Scientist: The target is a DUF4258 domain-containing protein from an unclassified Synechocystis.

Target sequence: MGKQSTLNQLIQQDANIIPSETITSFNSYKDDNHLQRRQQQRAINTAMIQVALTYGQQDYSHGSVRFTLTDRLLRQSPYAKMTDALRGLRVICQPTITNTQIVTAYWHHQTKQRAR

Starting minibinder sequence: DEFSYRFLLRNIKDARKNIRELEKIMKKMIKAAEEGSEEFERYAEKFEEIYFRLVMPYQRILFLIRRLAQA

All structures and binding effects here are predicted by computation, not measured.

Is the binder mutation Ser4Thr expected to enhance or reduce affinity?

Colleague: Neither, so the parent, our best design so far, stays. Serine and threonine in the binder's first helix both just graze the target's Ala15 and Asn16. Binder Phe3 loses target Ser77 and binder Val55 loses target Ile97, apparently at little cost.

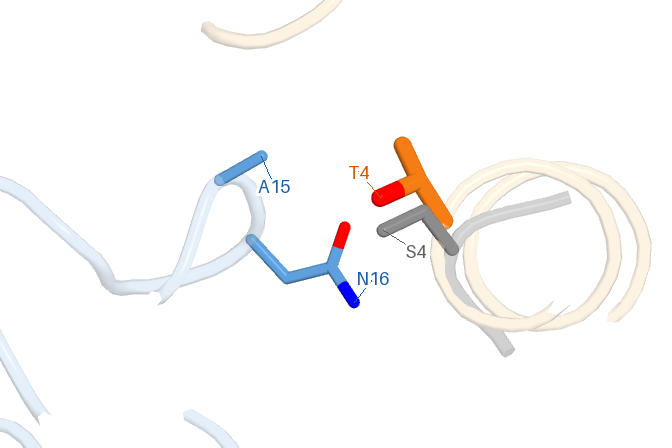
Ser4Thr beside target Ala15 and Asn16, with the old side chain gray, the new one orange and target residues blue. In every panel, a dashed line is a polar contact in that particular model; only those that persist from model to model count as bonds in the text.

Scientist: What's the binding verdict on Tyr58Pro?

Colleague: Unfavorable, with much weaker binding predicted. Tyr58, in the binder's second helix, rests against the target's loop residue Ile97. The variant has no reliable placement on the target. Proline removes the aromatic ring and lacks a backbone NH, so it probably disturbs the helix too.

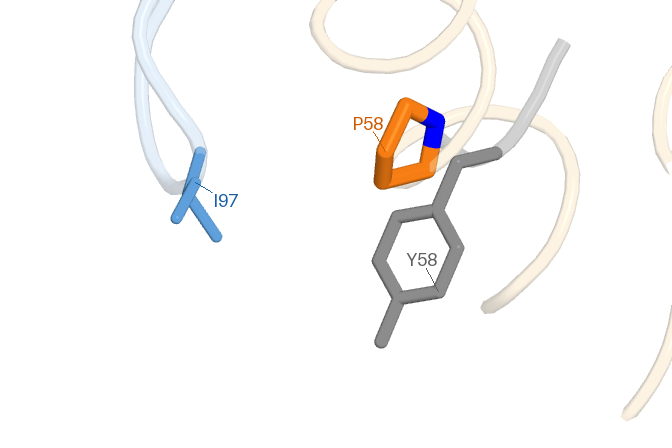
Tyr58Pro with target Ile97.

Scientist: Would Leu64Glu be expected to bind less well than the parent?

Colleague: Yes, weaker binding is expected, and its pose is uncertain. Leu64, on the second helix, only brushes target Ala15 and Asn16, so there is little contact to lose. Perhaps a long, charged side chain sits poorly beside that loop.

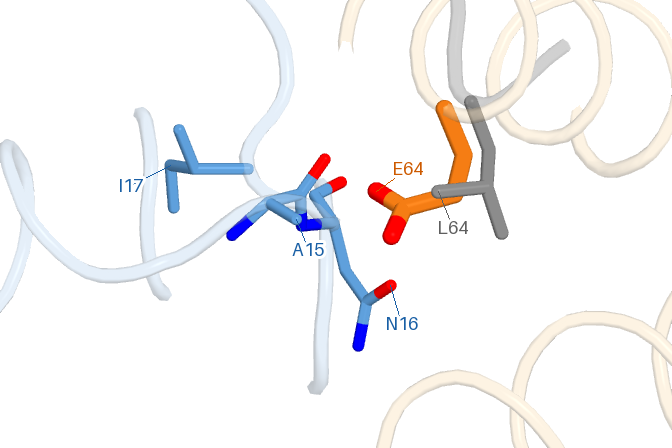
Leu64Glu laid onto the parent's pose, near target Ala15, Asn16 and Ile17.

Scientist: Does Phe3Glu/Gln59Asn/Arg60Trp/Leu64Glu improve predicted binding, or is it a liability?

Colleague: It's a large predicted liability, with no dependable pose. In the parent, Phe3 lies against target Tyr55, Ser77 and Pro78. Gln59 hydrogen-bonds to target Thr100 and the backbone of Thr96 and Asn99, while Arg60 bonds to the backbone of target Leu53 and Thr54. Any of these could suffer, and Leu64Glu is already unfavorable alone.

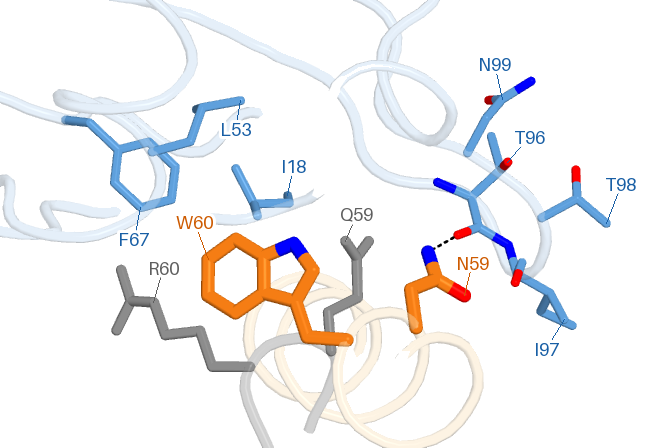
Gln59Asn and Arg60Trp with target Ile18, Leu53, Phe67 and the Thr96 to Asn99 loop.

Scientist: Is Glu49Gln/Phe52Leu/Arg60Tyr/Phe63Leu expected to raise or lower affinity?

Colleague: It is expected to lower it sharply, and the complex cannot be modelled with confidence. The parent's Glu49 touches target Tyr60, its Phe52 sits among target Tyr60, Gly63, Val65 and Pro95, and its Phe63 covers target Pro19. Arg60 is replaced again, but with everything changing together, no one mutation can be blamed.

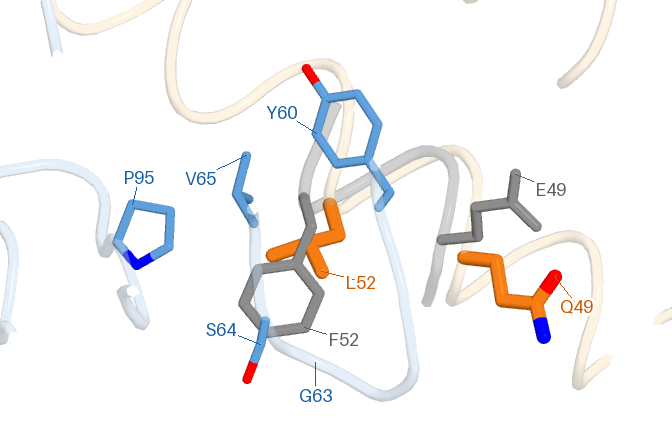
Phe52Leu and Glu49Gln near target Tyr60, Gly63, Val65 and Pro95.

Scientist: What's the verdict on Arg60Ser alone?

Colleague: Unfavorable: predicted binding is far weaker, with no settled pose. Arginine reaches across to target Ile18 and Thr54 and donates hydrogen bonds to the backbone of Leu53 and Thr54. Such carbonyls near a helix end suit a positive group. Serine is probably too short for either the packing or the bonds.

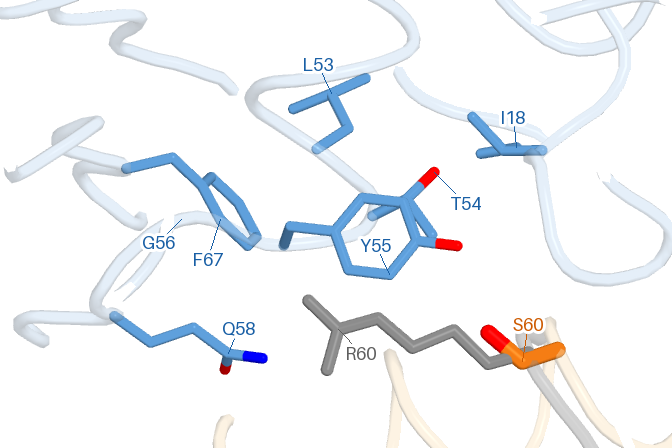
Arg60Ser with target Ile18, Leu53, Thr54 and Gly56.

Scientist: Is Tyr51Pro predicted to bind less well than the parent?

Colleague: Yes, weaker binding is predicted, with the placement in doubt. Tyr51 hardly meets target Ile97, so lost contact explains little. More likely, proline distorts the second helix, which carries most of the binder's interface.

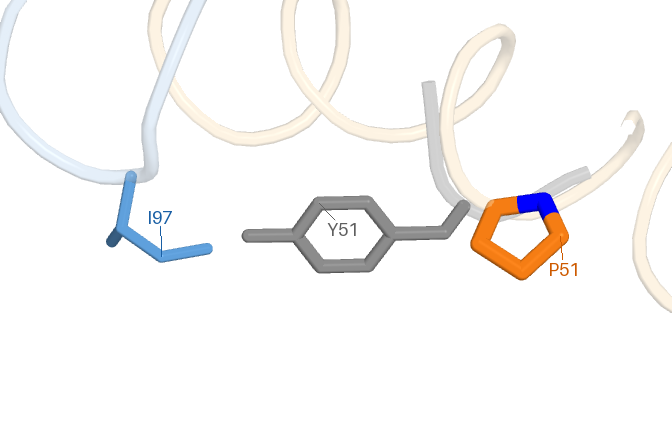
Tyr51Pro near target Ile97.

Scientist: Is Arg60Leu an improvement or a liability?

Colleague: A predicted liability, though milder than serine, and again without a trustworthy pose. Leucine might keep some nonpolar contact with target Ile18, but its side chain cannot donate hydrogen bonds. Together, the substitutions suggest that this site wants both reach and a donor.

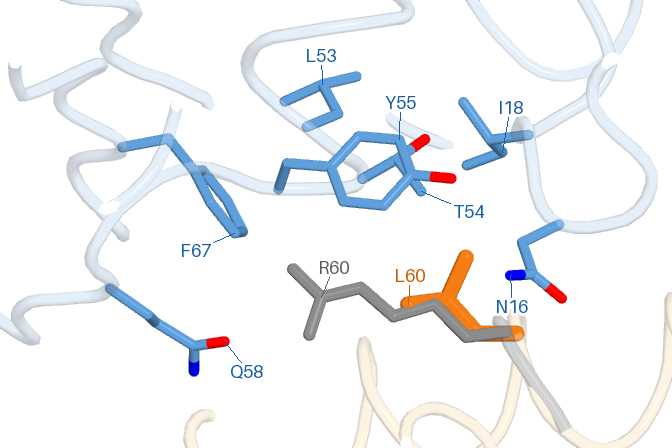
Arg60Leu with target Ile18, Leu53 and Thr54.

Scientist: Is Glu48Ser expected to enhance or reduce affinity?

Colleague: It is expected to reduce it greatly, leaving the pose unresolved. Glu48, on the second helix, only skims target Tyr60 and Gly63, so the contacts don't explain this. Serine's lower helix propensity is one possibility.

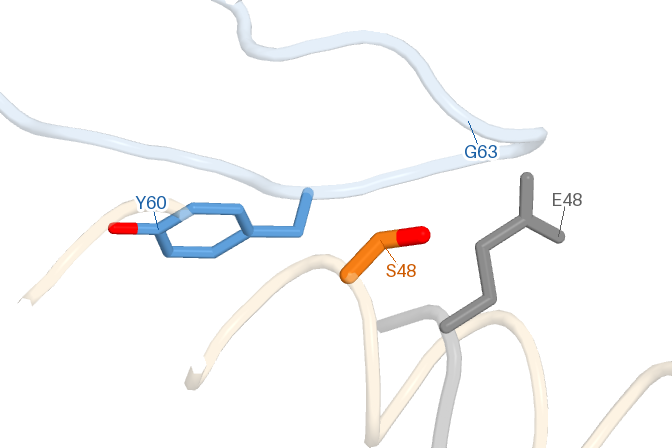
Glu48Ser near target Tyr60 and Gly63.

Scientist: How does the verdict fall for Phe7Trp/Arg60Trp/Phe63Leu/Arg67Trp?

Colleague: Unfavorably, with far weaker binding predicted and no convincing pose. In the parent, Phe7 nestles against target Asn16, Thr54 and Tyr55, and Arg67 bonds to the backbone of target Ala15. The tryptophans may crowd the interface, though losing Arg60 could account for much of the drop.

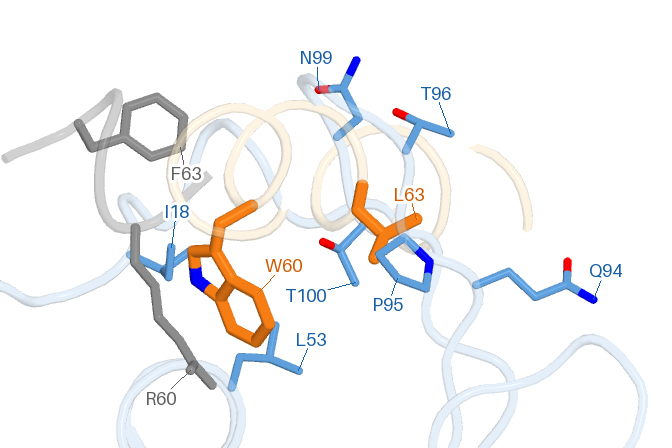
Arg60Trp and Phe63Leu laid onto the parent's pose, with target Ile18, Leu53, Pro95 and Thr100.

Scientist: Would Glu48Ile/Glu49Val/Gln59His/Arg67Phe be expected to bind less well than the parent?

Colleague: Yes, much weaker binding is expected, and the pose is unreliable. Histidine may not reproduce Gln59's bonds to the target loop, and phenylalanine's ring cannot hydrogen-bond to target Ala15. Adjacent beta-branched residues could also strain the helix. These effects can't be separated.

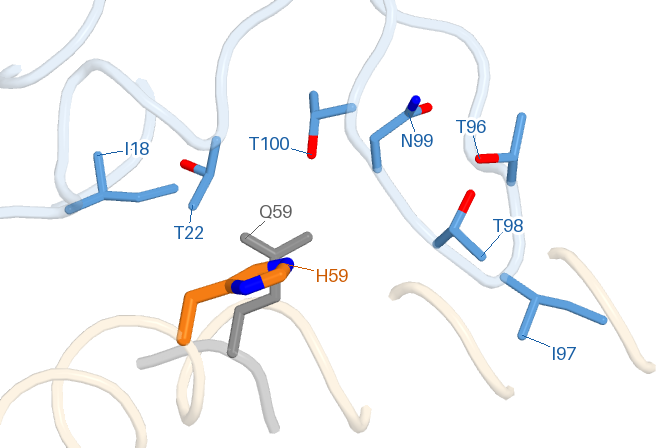
Gln59His with target Ile18, Thr22 and Thr96 through Thr100.

Scientist: Does Glu49Trp help predicted binding or hurt it?

Colleague: It is predicted to hurt. Glu49 lies against Tyr60 on a target strand. An indole could in principle stack there, but no clear pose emerges, so perhaps it is too bulky for that spot.

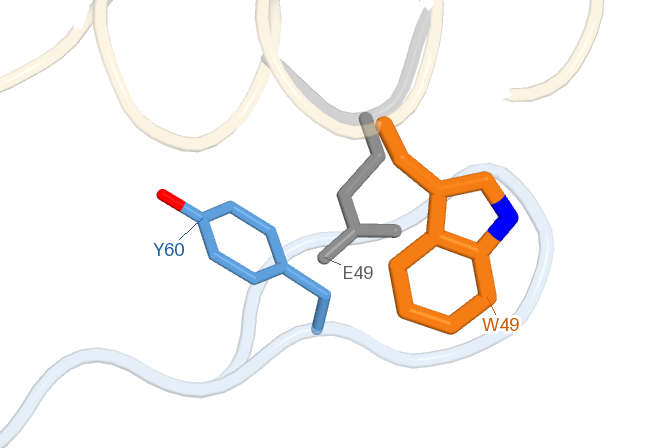
Glu49Trp beside target Tyr60.

Scientist: Is Phe52Tyr expected to be affinity-enhancing or affinity-reducing?

Colleague: Neither, so the parent is unchanged. Tyrosine keeps the backbone hydrogen bond involving target Gln58 and the contacts with Tyr60, Gly63 and Val65, but gives up Pro95. The added hydroxyl finds no partner on the target, which may be why it brings no gain.

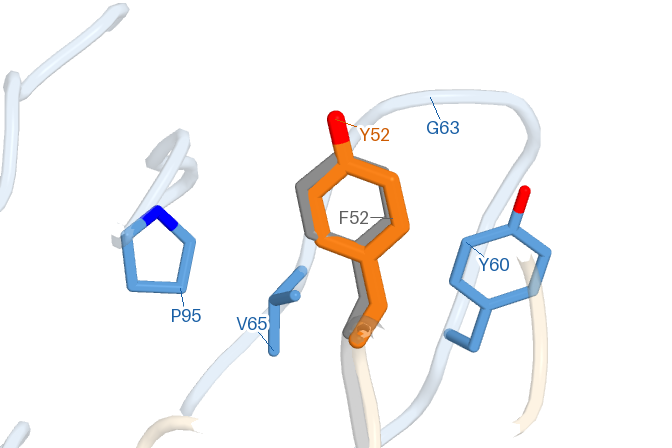
Phe52Tyr among target Tyr60, Gly63, Val65 and Pro95.

Scientist: What's the binding verdict on Phe7Leu/Gln59Phe/Phe63Trp/Arg67Gln?

Colleague: Unfavorable, with a large predicted loss and no firm pose. Phenylalanine cannot make Gln59's side-chain bonds to the target's Thr96 to Thr100 stretch, and tryptophan adds bulk by target Pro19. Every variant replacing Gln59 has fared badly, though always alongside other mutations.

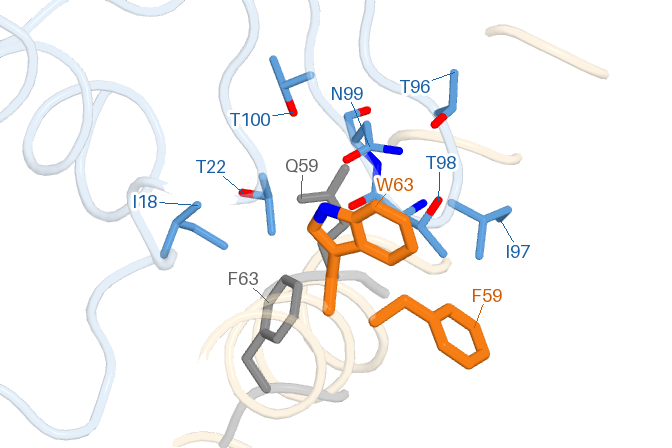
Gln59Phe and Phe63Trp laid onto the parent's pose, with target Ile18, Thr22 and Thr96 through Thr100.

Scientist: Is Leu64Thr predicted to bind less well than the parent?

Colleague: No, better binding is predicted, and this becomes the parent. Threonine, like leucine, only grazes target Ala15 and Asn16, so its contacts don't explain the gain. Given the glutamate result, a small, uncharged polar group may suit this loop best.

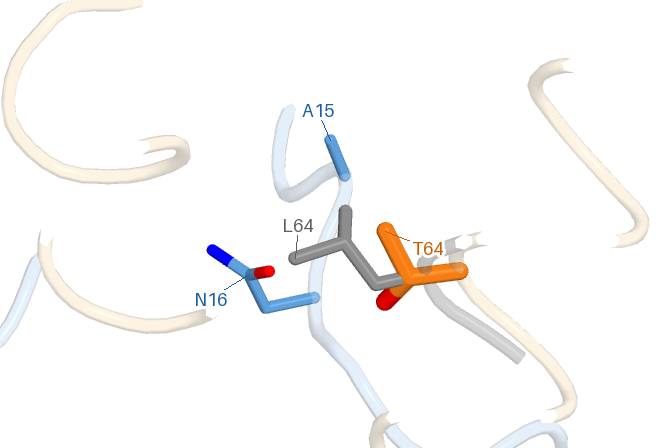
Leu64Thr beside target Ala15 and Asn16.

Scientist: Does Phe7His/Arg53Gln/Val55Leu/Arg67Asn improve predicted binding, or is it a liability?

Colleague: It improves predicted binding, and the whole set is carried forward. His7 keeps phenylalanine's contacts with target Asn16, Thr54 and Tyr55, and Leu55 keeps valine's with target Pro95, Thr96 and Ile97. Where Arg53 scarcely reached target Gln58, Gln53 gains a backbone hydrogen bond with it and leans on Tyr60. Asn67 retains the current parent's bonds to the backbone of target Ala15 and Ile17, though it packs only against Ala15.

Elsewhere, binder Arg60 adds a bond to the backbone of target Gly56, binder Met56 trades target Pro95 for Thr100, and binder Glu48 loses a bond to target Tyr60. The added backbone bonds may help, but no single mutation can take the credit.

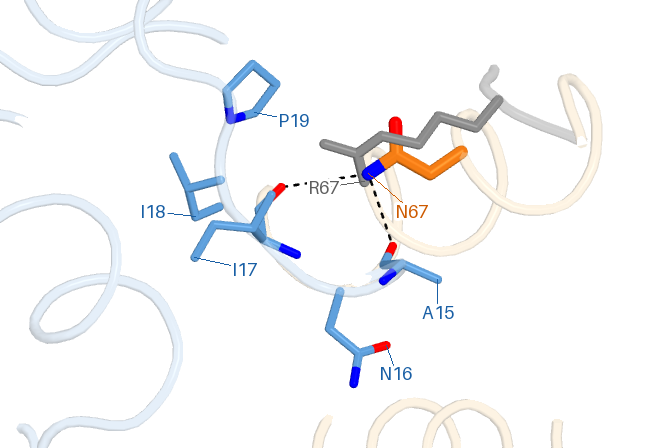
Arg67Asn along the target loop from Ala15 to Pro19.

Scientist: Is Phe52Leu on this parent expected to enhance or reduce affinity?

Colleague: It is expected to enhance it, and it is kept. By now Phe52 packs only against target Tyr60, and leucine lightly touches Tyr60, Gly63, Val65, Gln94 and Pro95. Binder Ser4 gains a hydrogen bond to target Asn16, while binder Asn67 loses its bond to target Ile17. The smaller side chain may let the binder settle differently. This mutation also appeared in an unfavorable combination earlier, but with Arg60 replaced and on a different parent.

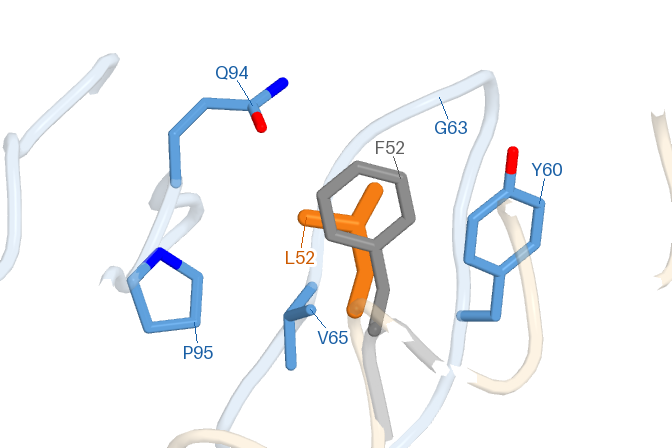
Phe52Leu among target Tyr60, Gly63, Val65, Gln94 and Pro95.

Scientist: What's the verdict on Leu52Arg/Leu55Tyr/Pro57Leu/Phe63Tyr?

Colleague: Unfavorable: weaker binding is predicted, so the parent stays. Arg52 settles against target Gln94, Tyr55 keeps leucine's partners, and Leu57, like proline, just skims target Gln58. Tyr63 holds target Pro19 but loses Thr22. Binder Met56 regains target Pro95 and binder Asn67 bonds to target Asn16, but the bonds from binder Thr64 to Asn16 and from Asn67 to Ala15 disappear. A poorer grip on that target loop may be responsible.

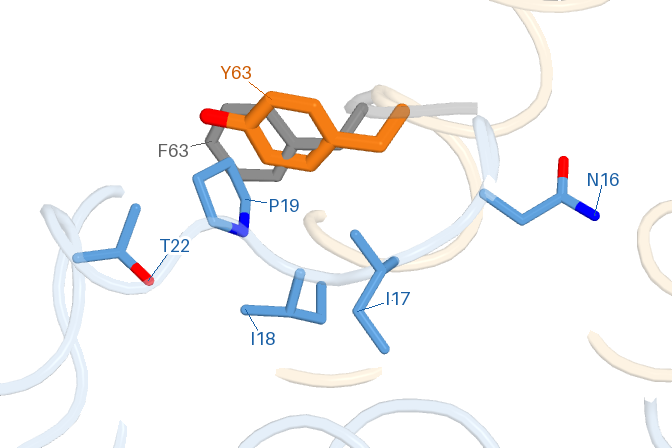
Phe63Tyr with target Asn16, Ile18, Pro19 and Thr22.

Scientist: Which design is best overall?

Colleague: The one carrying Phe7His/Phe52Leu/Arg53Gln/Val55Leu/Leu64Thr/Arg67Asn. It is predicted to bind far better than the start, with a confidently modelled interface.

Final sequence: DEFSYRHLLRNIKDARKNIRELEKIMKKMIKAAEEGSEEFERYAEKFEEIYLQLLMPYQRILFTIRNLAQA

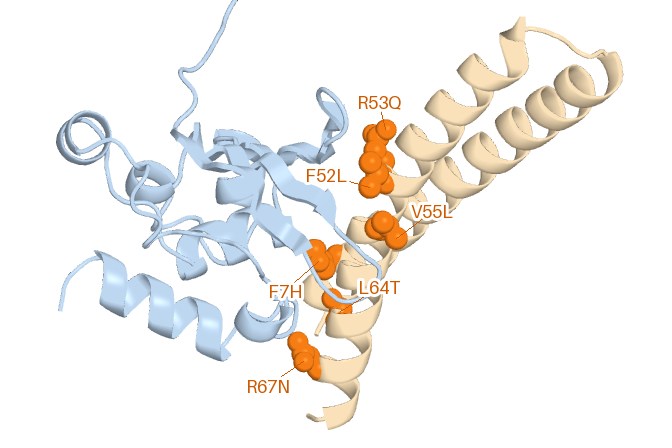
The final complex, with the target pale blue, the binder pale orange and side chains that differ from the start as orange spheres.

Scientist: What does this target want from a binder?

Colleague: The predictions favor hydrogen bonds to its exposed backbone, surrounded by nonpolar packing. Binder Arg60 has the clearest support, reaching target Leu53, Thr54 and Gly56. Binder Gln59 holds target Thr96, Asn99 and Thr100, though it is never changed alone.

For packing, they favor binder Met56 against target Ile18, Leu53 and Phe67, with binder Leu55 and Tyr58 by target Ile97. Rings at binder positions 3 and 7 meet target Tyr55, and binder Phe63 covers target Pro19 and Thr22. Small, neutral polar groups, the binder's Ser4, Thr64 and Asn67, suit the target's Ala15 and Asn16. Near target Tyr60, the favored binder residues are Glu49, Gln53 and a modestly sized Leu52.

In the binder, the predictions argue against replacing Arg60, adding proline at 51 or 58, or placing serine at 48, tryptophan at 49 or glutamate at 64.